Editing a minibinder against RecX

The target was the bacterial regulatory protein RecX.

Target sequence: MVYQDTYNIEQILQKMQRYCAYQERCHQEVEHKLRSYPLTKNARDEILLKLLEDNFLNEERYAKAYVSGKFKIKKWGKNRLKAELKKRNISSYNIKNALSQIDQTTYEASFYQLALKRYKQLENIKAVSEKKKKFADYLFYRGWESQLVGDAIRKLFKP

Starting binder sequence: RIEELRQLLLFVFYLQYPFQKALRKRYKAGGDEDRLDRIDTRFHARFKAILAIVMRRLREARAEARRQ

Co-folded model of the target and the binder:
Amino acid sequence: MVYQDTYNIEQILQKMQRYCAYQERCHQEVEHKLRSYPLTKNARDEILLKLLEDNFLNEERYAKAYVSGKFKIKKWGKNRLKAELKKRNISSYNIKNALSQIDQTTYEASFYQLALKRYKQLENIKAVSEKKKKFADYLFYRGWESQLVGDAIRKLFKP
Amino acid sequence: RIEELRQLLLFVFYLQYPFQKALRKRYKAGGDEDRLDRIDTRFHARFKAILAIVMRRLREARAEARRQ
């Protein structure tokens, strides 16, 4: 079972520790990165165990960092954030906890800032129905809830 | 004893994925989302508790071995 005469497990562990320290990682990312090395399954599992034992890999921490970052930088709403975390095999338990850290007042304020910006970007579109569709599609794609989008349409698209 | 606890930790950690696969299949089939979310929450709470126990026992075993 000596697959890695050219690779030191400890050197790979240190690389994985730096990989996780640079940015929070989910298990899917860690597994993908580990498979890039010429390791046996037993060696990958040993490295994974050490990462878990020393708290380099933590699903709750990952979900919270993901939500905070994507909400702030990408202006994603909760529907998009939830969908993206599910793709990464994050539990509903940790998704709920991560989403709950966004203050509702802050969430709505960020939405209306984004909505107003999009509304102004569409000022040159003459057909009101086309403008509404492009407005709604943009916000839905980013995961904003239908109640928020509908309210913004009523407020911004006044006759 | 340390090695047995390490193998148990790995087993417990990987146990979540068959459950997640089954749950995703039910979501795709149009199951009751609120009910499925509650099932996932209950499973993950138990999973987290078991994982914490195994991690604590492993830390204790390592501390004992260092004293000997």
């Amino acid at each position: 079972m000596v697959y890695q005469d050219t690779y030191n497990i400890e050197q790979i562990l240190q690389k994985m520790q730096r990989y996780c320290a640079y940015q929070e990682r989910c298990h899917q990312e860690v597994e993908h990165k580990l498979r890039s090395y010429p390791l046996t399954k037993n060696a990958r599992d040993e490295i994974l165990l050490k990462l878990l034992e020393d708290n380099f890999l933590n699903e709750e921490r990952y979900a919270k960092a993901y939500v905070s970052g994507k909400f702030k930088i990408k202006k994603w709403g909760k529907n998009r954030l939830k969908a993206e975390l599910k793709k990464r095999n994050i539990s509903s338990y940790n998704i709920k906890n991560a989403l709950s850290q966004i203050d509702q007042t802050t969430y709505e304020a960020s939405f209306y800032q984004l909505a107003l910006k999009r509304y102004k970007q569409l000022e040159n579109i003459k057909a009101v129905s086309e403008k509404k569709k492009k407005f709604a599609d943009y916000l839905f794609y980013r995961g904003w809830e239908s109640q928020l989008v509908g309210d913004a349409i009523r407020k911004l698209f006044k006759p | 004893r340390i090695e047995e606890l390490r193998q148990l930790l790995l087993f417990v950690f990987y146990l979540q994925y068959p459950f997640q696969k089954a749950l995703r299949k039910r979501y795709k089939a149009g199951g009751d989302e609120d009910r499925l979310d509650r099932i996932d929450t209950r499973f993950h709470a138990r999973f987290k508790a078991i994982l914490a126990i195994v991690m604590r026992r492993l830390r204790e075993a390592r501390a004992e071995a260092r004293r000997q």

All structures and binding outcomes here were predicted from computer models, not measured.

Trial 1 put histidine in place of the binder's Phe13 and arginine in place of its Lys28, and predicted recognition of the target improved over the start. Phe13 had rested against target His27, Leu48 and Leu52. Histidine gave up Leu48 but added a hydrogen bond to His27, so a polar ring may have suited this partly polar spot. Position 28 made no lasting contact either way, although its contribution was not tested separately. This variant became the parent, the design on which further edits were made.

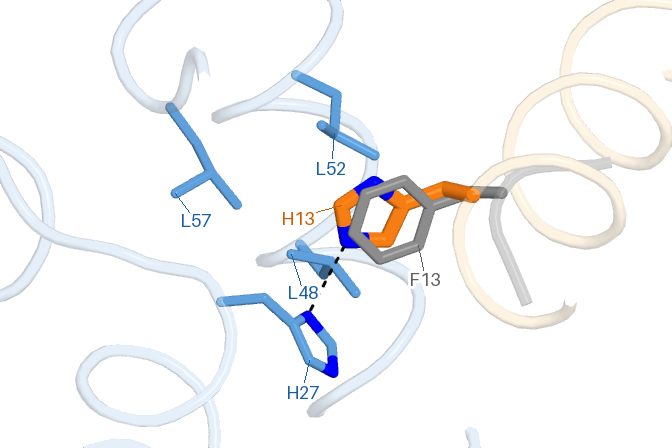
Histidine (orange) in place of binder Phe13 (gray), with target His27, Leu48 and Leu52 (blue). Dashes in these pictures mark polar contacts in a single prediction; some don't hold up in repeat predictions, and the text doesn't count them.

When trial 2 introduced arginine in place of Tyr17 and glutamate in place of Asp37, predicted binding weakened sharply. Tyr17 had touched target His27 and Asn89 and hydrogen-bonded to Glu31, while Asp37 had engaged target Lys82, Lys86 and Ser92. The variant could not be placed reliably on the target, leaving no new contacts to explain the loss.

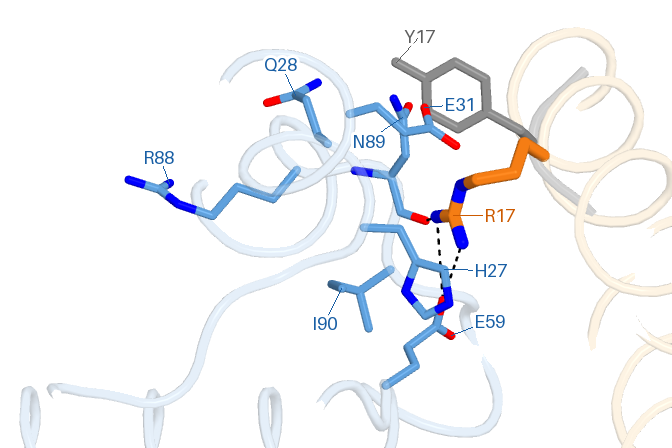
Arginine in place of binder Tyr17, with target His27, Glu31 and Asn89.

In trial 3, the consequence of threonine in place of His13 and glutamine in place of Thr41 was much weaker predicted binding. Threonine still met target Leu52 but lost His27, perhaps because it was too short to span them as the phenylalanine and histidine rings had. Position 41 stayed against target Tyr93.

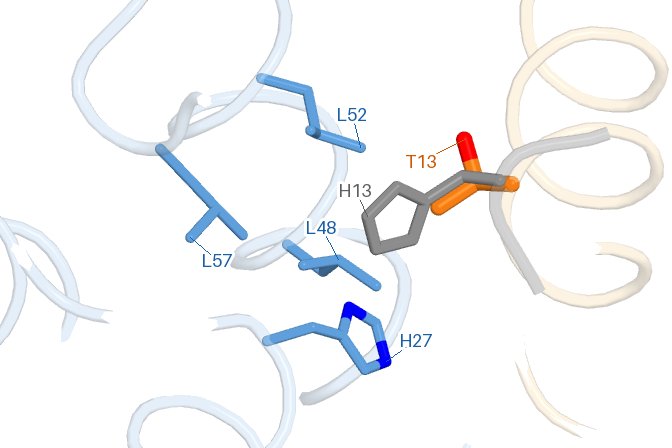
Threonine in place of binder His13, with target His27 and Leu52.

The trial 4 binder, with histidine in place of Leu10 and arginine in place of Lys48, was predicted to fall far short of the parent. Leu10 had lain against target Asp45, Leu48 and Leu49, and binder Lys48 had engaged target Glu60 and Tyr93. A polar ring may have fitted poorly between the target's leucines, but no dependable model of the complex emerged to check this.

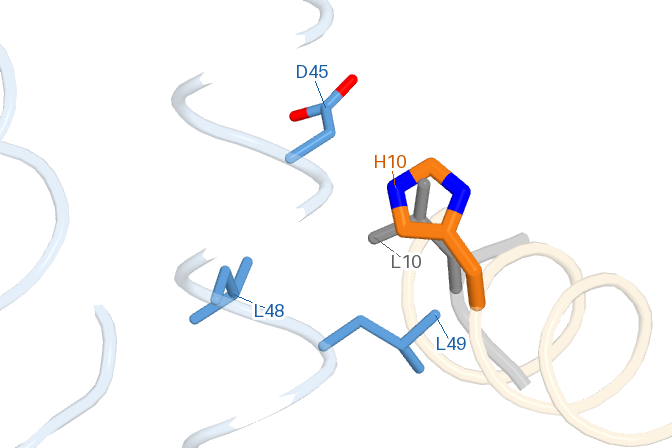
Histidine in place of binder Leu10, with target Asp45, Leu48 and Leu49.

With leucine in place of Tyr14 and methionine in place of Tyr27, the trial 5 binder was expected to bind more avidly. Tyr14 had hydrogen-bonded to target Asp45 and Tyr27 to target Lys86, whereas their replacements only grazed the surface. Binder Arg24, however, gained contact with Lys86 and a hydrogen bond to the backbone of target Ile90. Removing the bulky rings may have let neighbouring residues settle. Both edits were carried into the new parent.

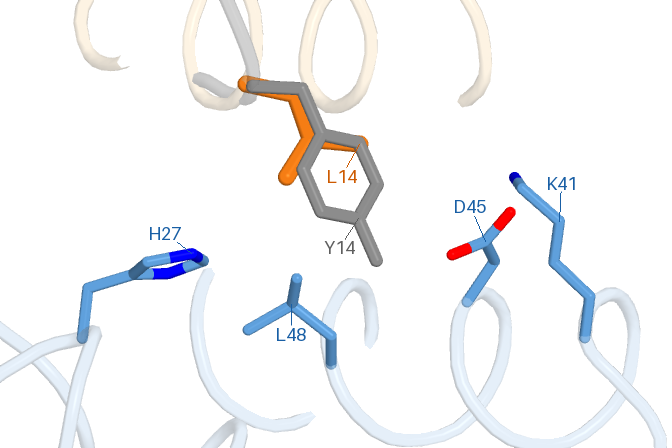
Leucine in place of binder Tyr14, with target His27, Asp45 and Leu48.

Trial 6 tested lysine in place of Gln16 and asparagine in place of Asp40: predicted binding went down. Lys16 formed a salt bridge with target Glu59, but Asn40 lost the aspartate's close fit against target Ser91 and Ser92, including a backbone hydrogen bond. Binder Glu33 also lost its salt bridge to target Lys86. The new charge pair apparently did not make up for these losses.

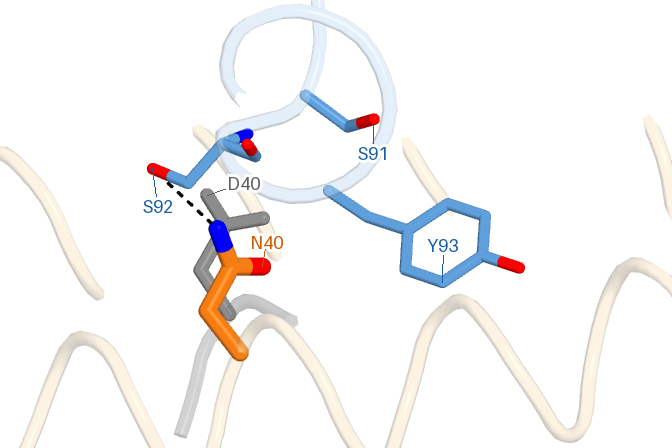
Asparagine in place of binder Asp40, with target Ser91, Ser92 and Tyr93.

In the trial 7 variant, with glutamate in place of Arg24 and serine in place of His44, predicted recognition was about equal to the parent's. Arg24 had hydrogen-bonded to the target backbone at Lys86 and Ile90, and His44 had engaged target Ser91, Tyr93 and Asn94. Their replacements made only glancing contact. Target Lys86 switched its salt bridge from binder Glu33 to Asp40, but the contacts did not clearly explain the tolerance. The parent was retained.

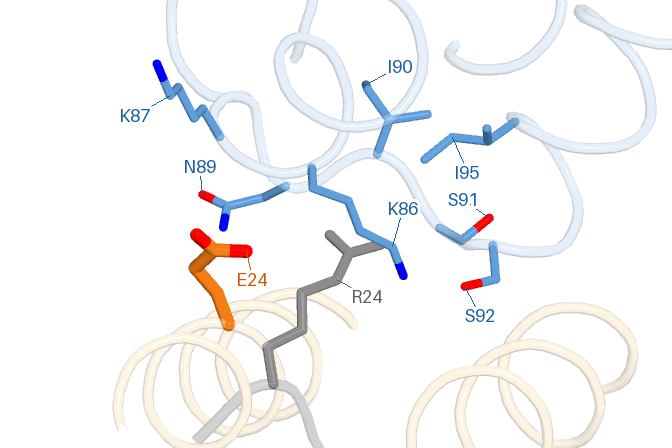
Glutamate in place of binder Arg24, with target Lys86, Lys87, Asn89 and Ile90.

When phenylalanine went in place of Leu9 and leucine in place of Tyr17 in trial 8, modelled binding was greatly weakened. Phe9 extended its reach from target Leu49 to Leu52 and Glu53. Leu17 touched target Asn89 but lost the tyrosine's contact with His27 and its hydrogen bond to Glu59. Binder Glu3 also came close to the like-charged target Glu46. Either crowding at position 9 or the missing ring at 17 could have been responsible.

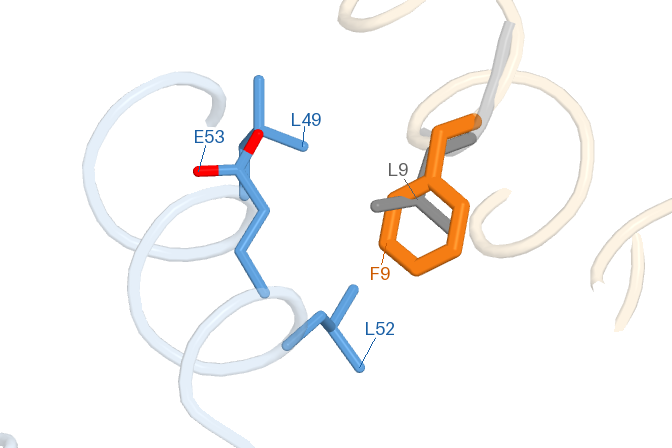
Phenylalanine in place of binder Leu9, with target Leu49, Leu52 and Glu53.

The predicted consequence of trial 9, threonine in place of Leu14 and tryptophan in place of Gln20, was preserved binding. Position 14 remained at the fringe of the interface, and Trp20 lost the glutamine's contact with target Ser91 without finding another stable partner. Binder Lys21 and Arg24 picked up contacts with target Asn89, possibly compensating. Neither edit was kept.

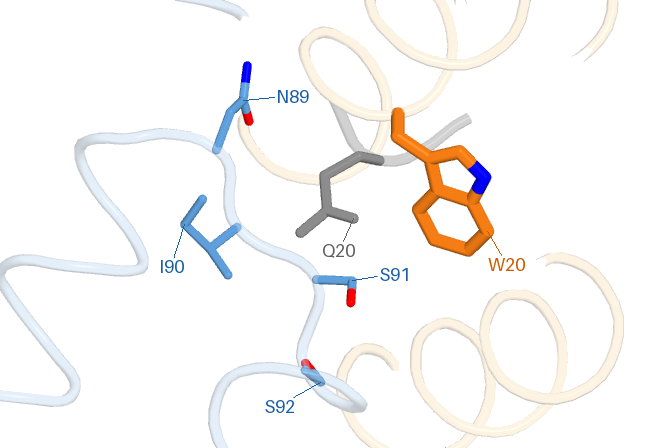
Tryptophan in place of binder Gln20, with target Asn89 and Ser91.

The trial 10 binder, with histidine in place of Tyr17 and tyrosine in place of Arg62, roughly matched the parent in predicted binding. His17 kept a ring against target His27 and made a backbone hydrogen bond with Asn89, though the bond to Glu59 disappeared. Tyr62 held target Glu53 by a hydrogen bond instead of a salt bridge. These seemed adequate substitutes, but the parent stayed unchanged.

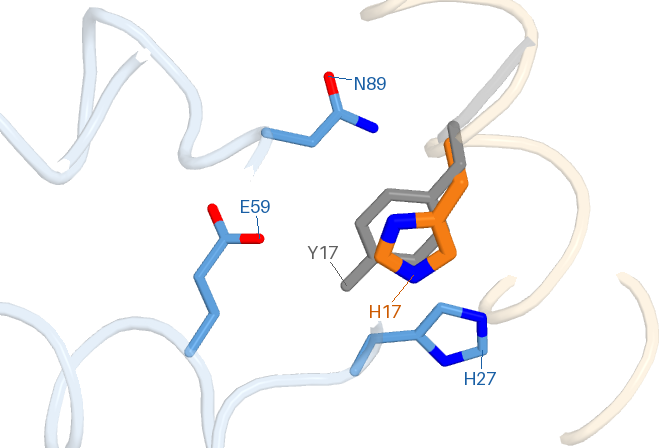
Histidine in place of binder Tyr17, with target His27, Glu59 and Asn89.

With histidine in place of Gln16 and serine in place of Asp40, the trial 11 binder was predicted to hold the target more tightly. His16 only brushed target Glu59 and Ser91. Ser40 kept the hydrogen bond to the backbone of target Ser92 and added one to its side chain, suggesting that a small hydroxyl fitted where asparagine had not. Elsewhere, binder Leu10 regained target Leu49, while binder His13 lost its hydrogen bond to His27. Neither edit was tested alone, and both passed into the new parent.

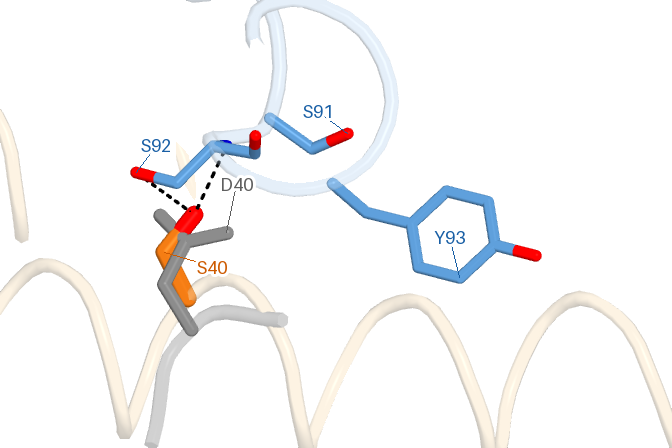
Serine in place of binder Asp40, with target Ser91, Ser92 and Tyr93.

Trial 12 tested asparagine in place of Arg6 and glycine in place of Lys21: computed binding dropped steeply. Arg6 had formed salt bridges with target Glu46 and Glu53, and Lys21 had leaned on target Asn89. Asparagine lacks arginine's charge and reach, and glycine tends to destabilize helices. Either could have mattered, but the variant's position on the target was too uncertain to tell.

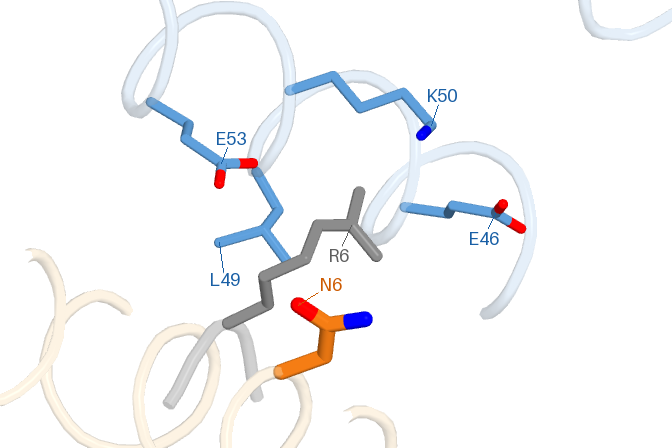
Asparagine in place of binder Arg6, with target Glu46, Leu49 and Glu53.

In the trial 13 variant, with histidine in place of Leu15 and leucine in place of Ala45, modelled recognition was essentially that of the parent. Position 15 made no persistent contact before or after. Binder Leu45 reached target Tyr93 as binder Lys48 ceased to rest against it, perhaps an even exchange. The edits were not carried forward.

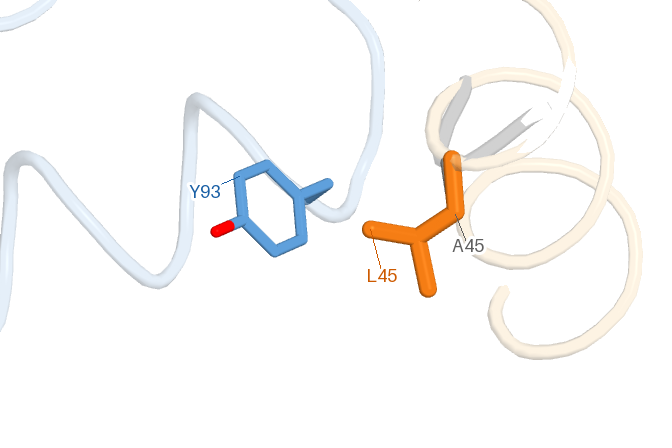
Leucine in place of binder Ala45, with target Tyr93.

When trial 14 introduced lysine in place of Arg6 and isoleucine in place of Leu14, predicted binding was far weaker. Lysine kept the positive charge and the contact with target Leu49, yet lost the salt bridges to Glu46 and Glu53. Arginine's broad guanidinium group may have been needed to span those glutamates. Ile14 gave up only faint contacts, although its branching near the backbone is less favorable in a helix.

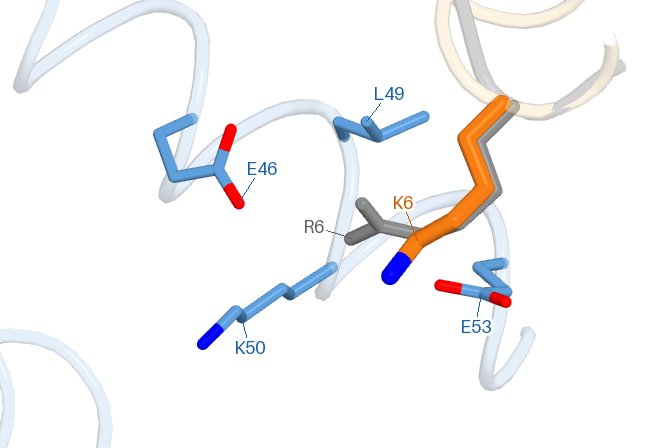
Lysine in place of binder Arg6, with target Glu46, Leu49 and Glu53.

In trial 15, tryptophan in place of Glu33 and tyrosine in place of Arg62 resulted in a large loss of predicted binding. Trp33 lay against target Lys86 but could not pair with its charge, and binder Asp37 lost its salt bridge to that lysine too. Tyr62 again hydrogen-bonded to target Glu53. Because that edit had been tolerated in trial 10, albeit in a different background, position 33 was the likelier cause.

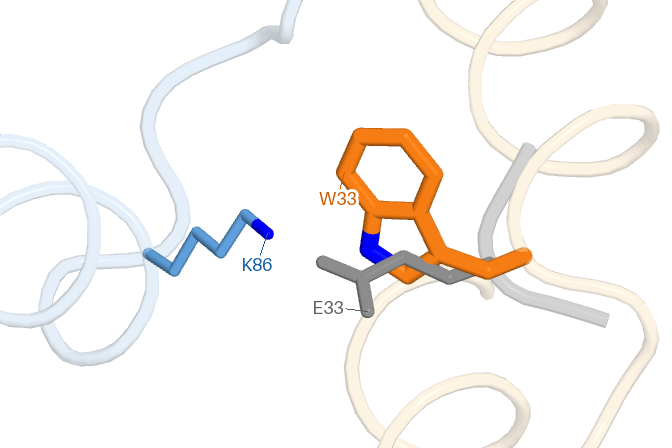
Tryptophan in place of binder Glu33, with target Lys86.

The trial 16 binder, with tyrosine in place of Arg6 and alanine in place of Leu9, was predicted to underperform the parent by a wide margin. Tyr6 retained target Leu49 but not the salt bridges to Glu46 and Glu53. Ala9 scarcely reached Leu49 and lost Glu53. Charge pairing and hydrophobic contact had thus both diminished on the same target helix, and both plausibly contributed.

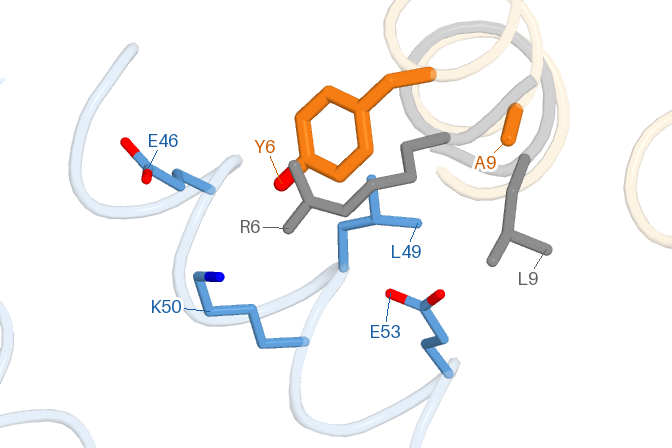
Tyrosine in place of binder Arg6 and alanine in place of Leu9, with target Glu46, Leu49 and Glu53.

With asparagine in place of Met27 and glutamine in place of Asp37, the trial 17 binder was expected to bind much less avidly. Position 27 lost only a light touch on target Lys86. Gln37 stayed against target Ser92 but lost the aspartate's hydrogen bond to it and the salt bridge to Lys86. Together with the glutamate in trial 2, this suggested that both charge and short length mattered at position 37.

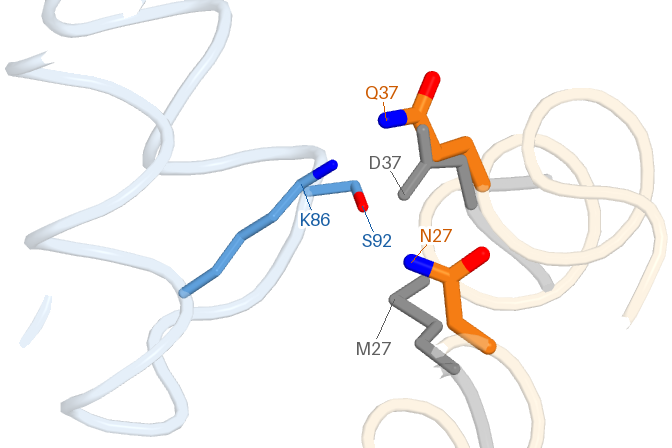
Glutamine in place of binder Asp37 and asparagine in place of Met27, with target Lys86 and Ser92.

Trial 18 tested tyrosine in place of Leu9 and glutamine in place of Thr41: predicted binding fell a long way. Tyr9 added contact with target Leu52, and Gln41 with target Ser92. However, binder Ser40 and His44 lost their hydrogen bonds to the side chains of target Ser92 and Asn94, respectively. The larger residues may have displaced their neighbours, and the parent was kept.

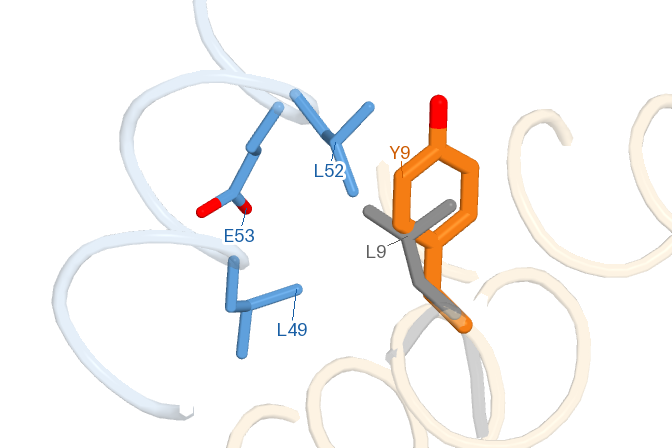
Tyrosine in place of binder Leu9, with target Leu49, Leu52 and Glu53.

The best design was that of trial 11, predicted to bind far better than the start. It carried His13 and Arg28 from trial 1, Leu14 and Met27 from trial 5, and its own His16 and Ser40.

Final binder sequence: RIEELRQLLLFVHLLHYPFQKALRKRMRAGGDEDRLDRISTRFHARFKAILAIVMRRLREARAEARRQ

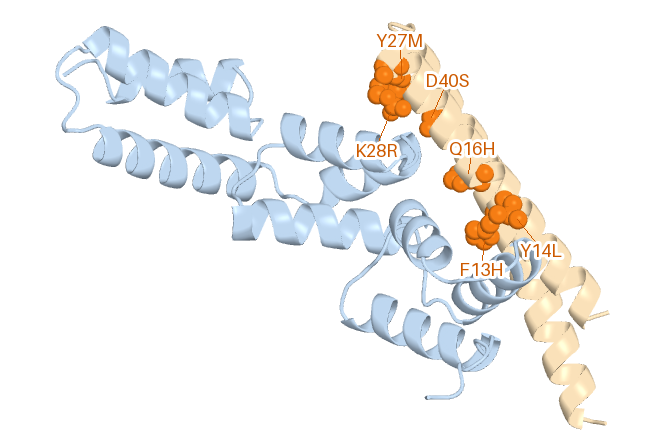
The whole final complex, with the target pale blue, the binder pale orange and side chains that differ from the start as orange spheres.

Because edits always came in pairs, the preferences of single positions remained inferences. On the binder's first helix, the predictions favored arginine at 6 to bridge target Glu46 and Glu53, and leucines at 9 and 10 against the patch around target Leu49. They also favored histidine at 13 beside target Leu52, and a tyrosine or histidine ring at 17 against target His27. Positions 14 and 27 did not need their tyrosines.

On the second helix, the predictions favored Glu33 and Asp37 facing target Lys86, serine at 40 to hydrogen-bond with target Ser92, and a compact threonine at 41 against target Tyr93. Binder Lys48 and Arg62 added contacts with target Tyr93 and Glu53, respectively. The changes to avoid, by these predictions, were replacing Arg6 even with lysine, enlarging or shrinking Leu9, making position 10 polar, removing the rings at 13 or 17, lengthening residues 37 or 41, and neutralizing the acids facing target Lys86.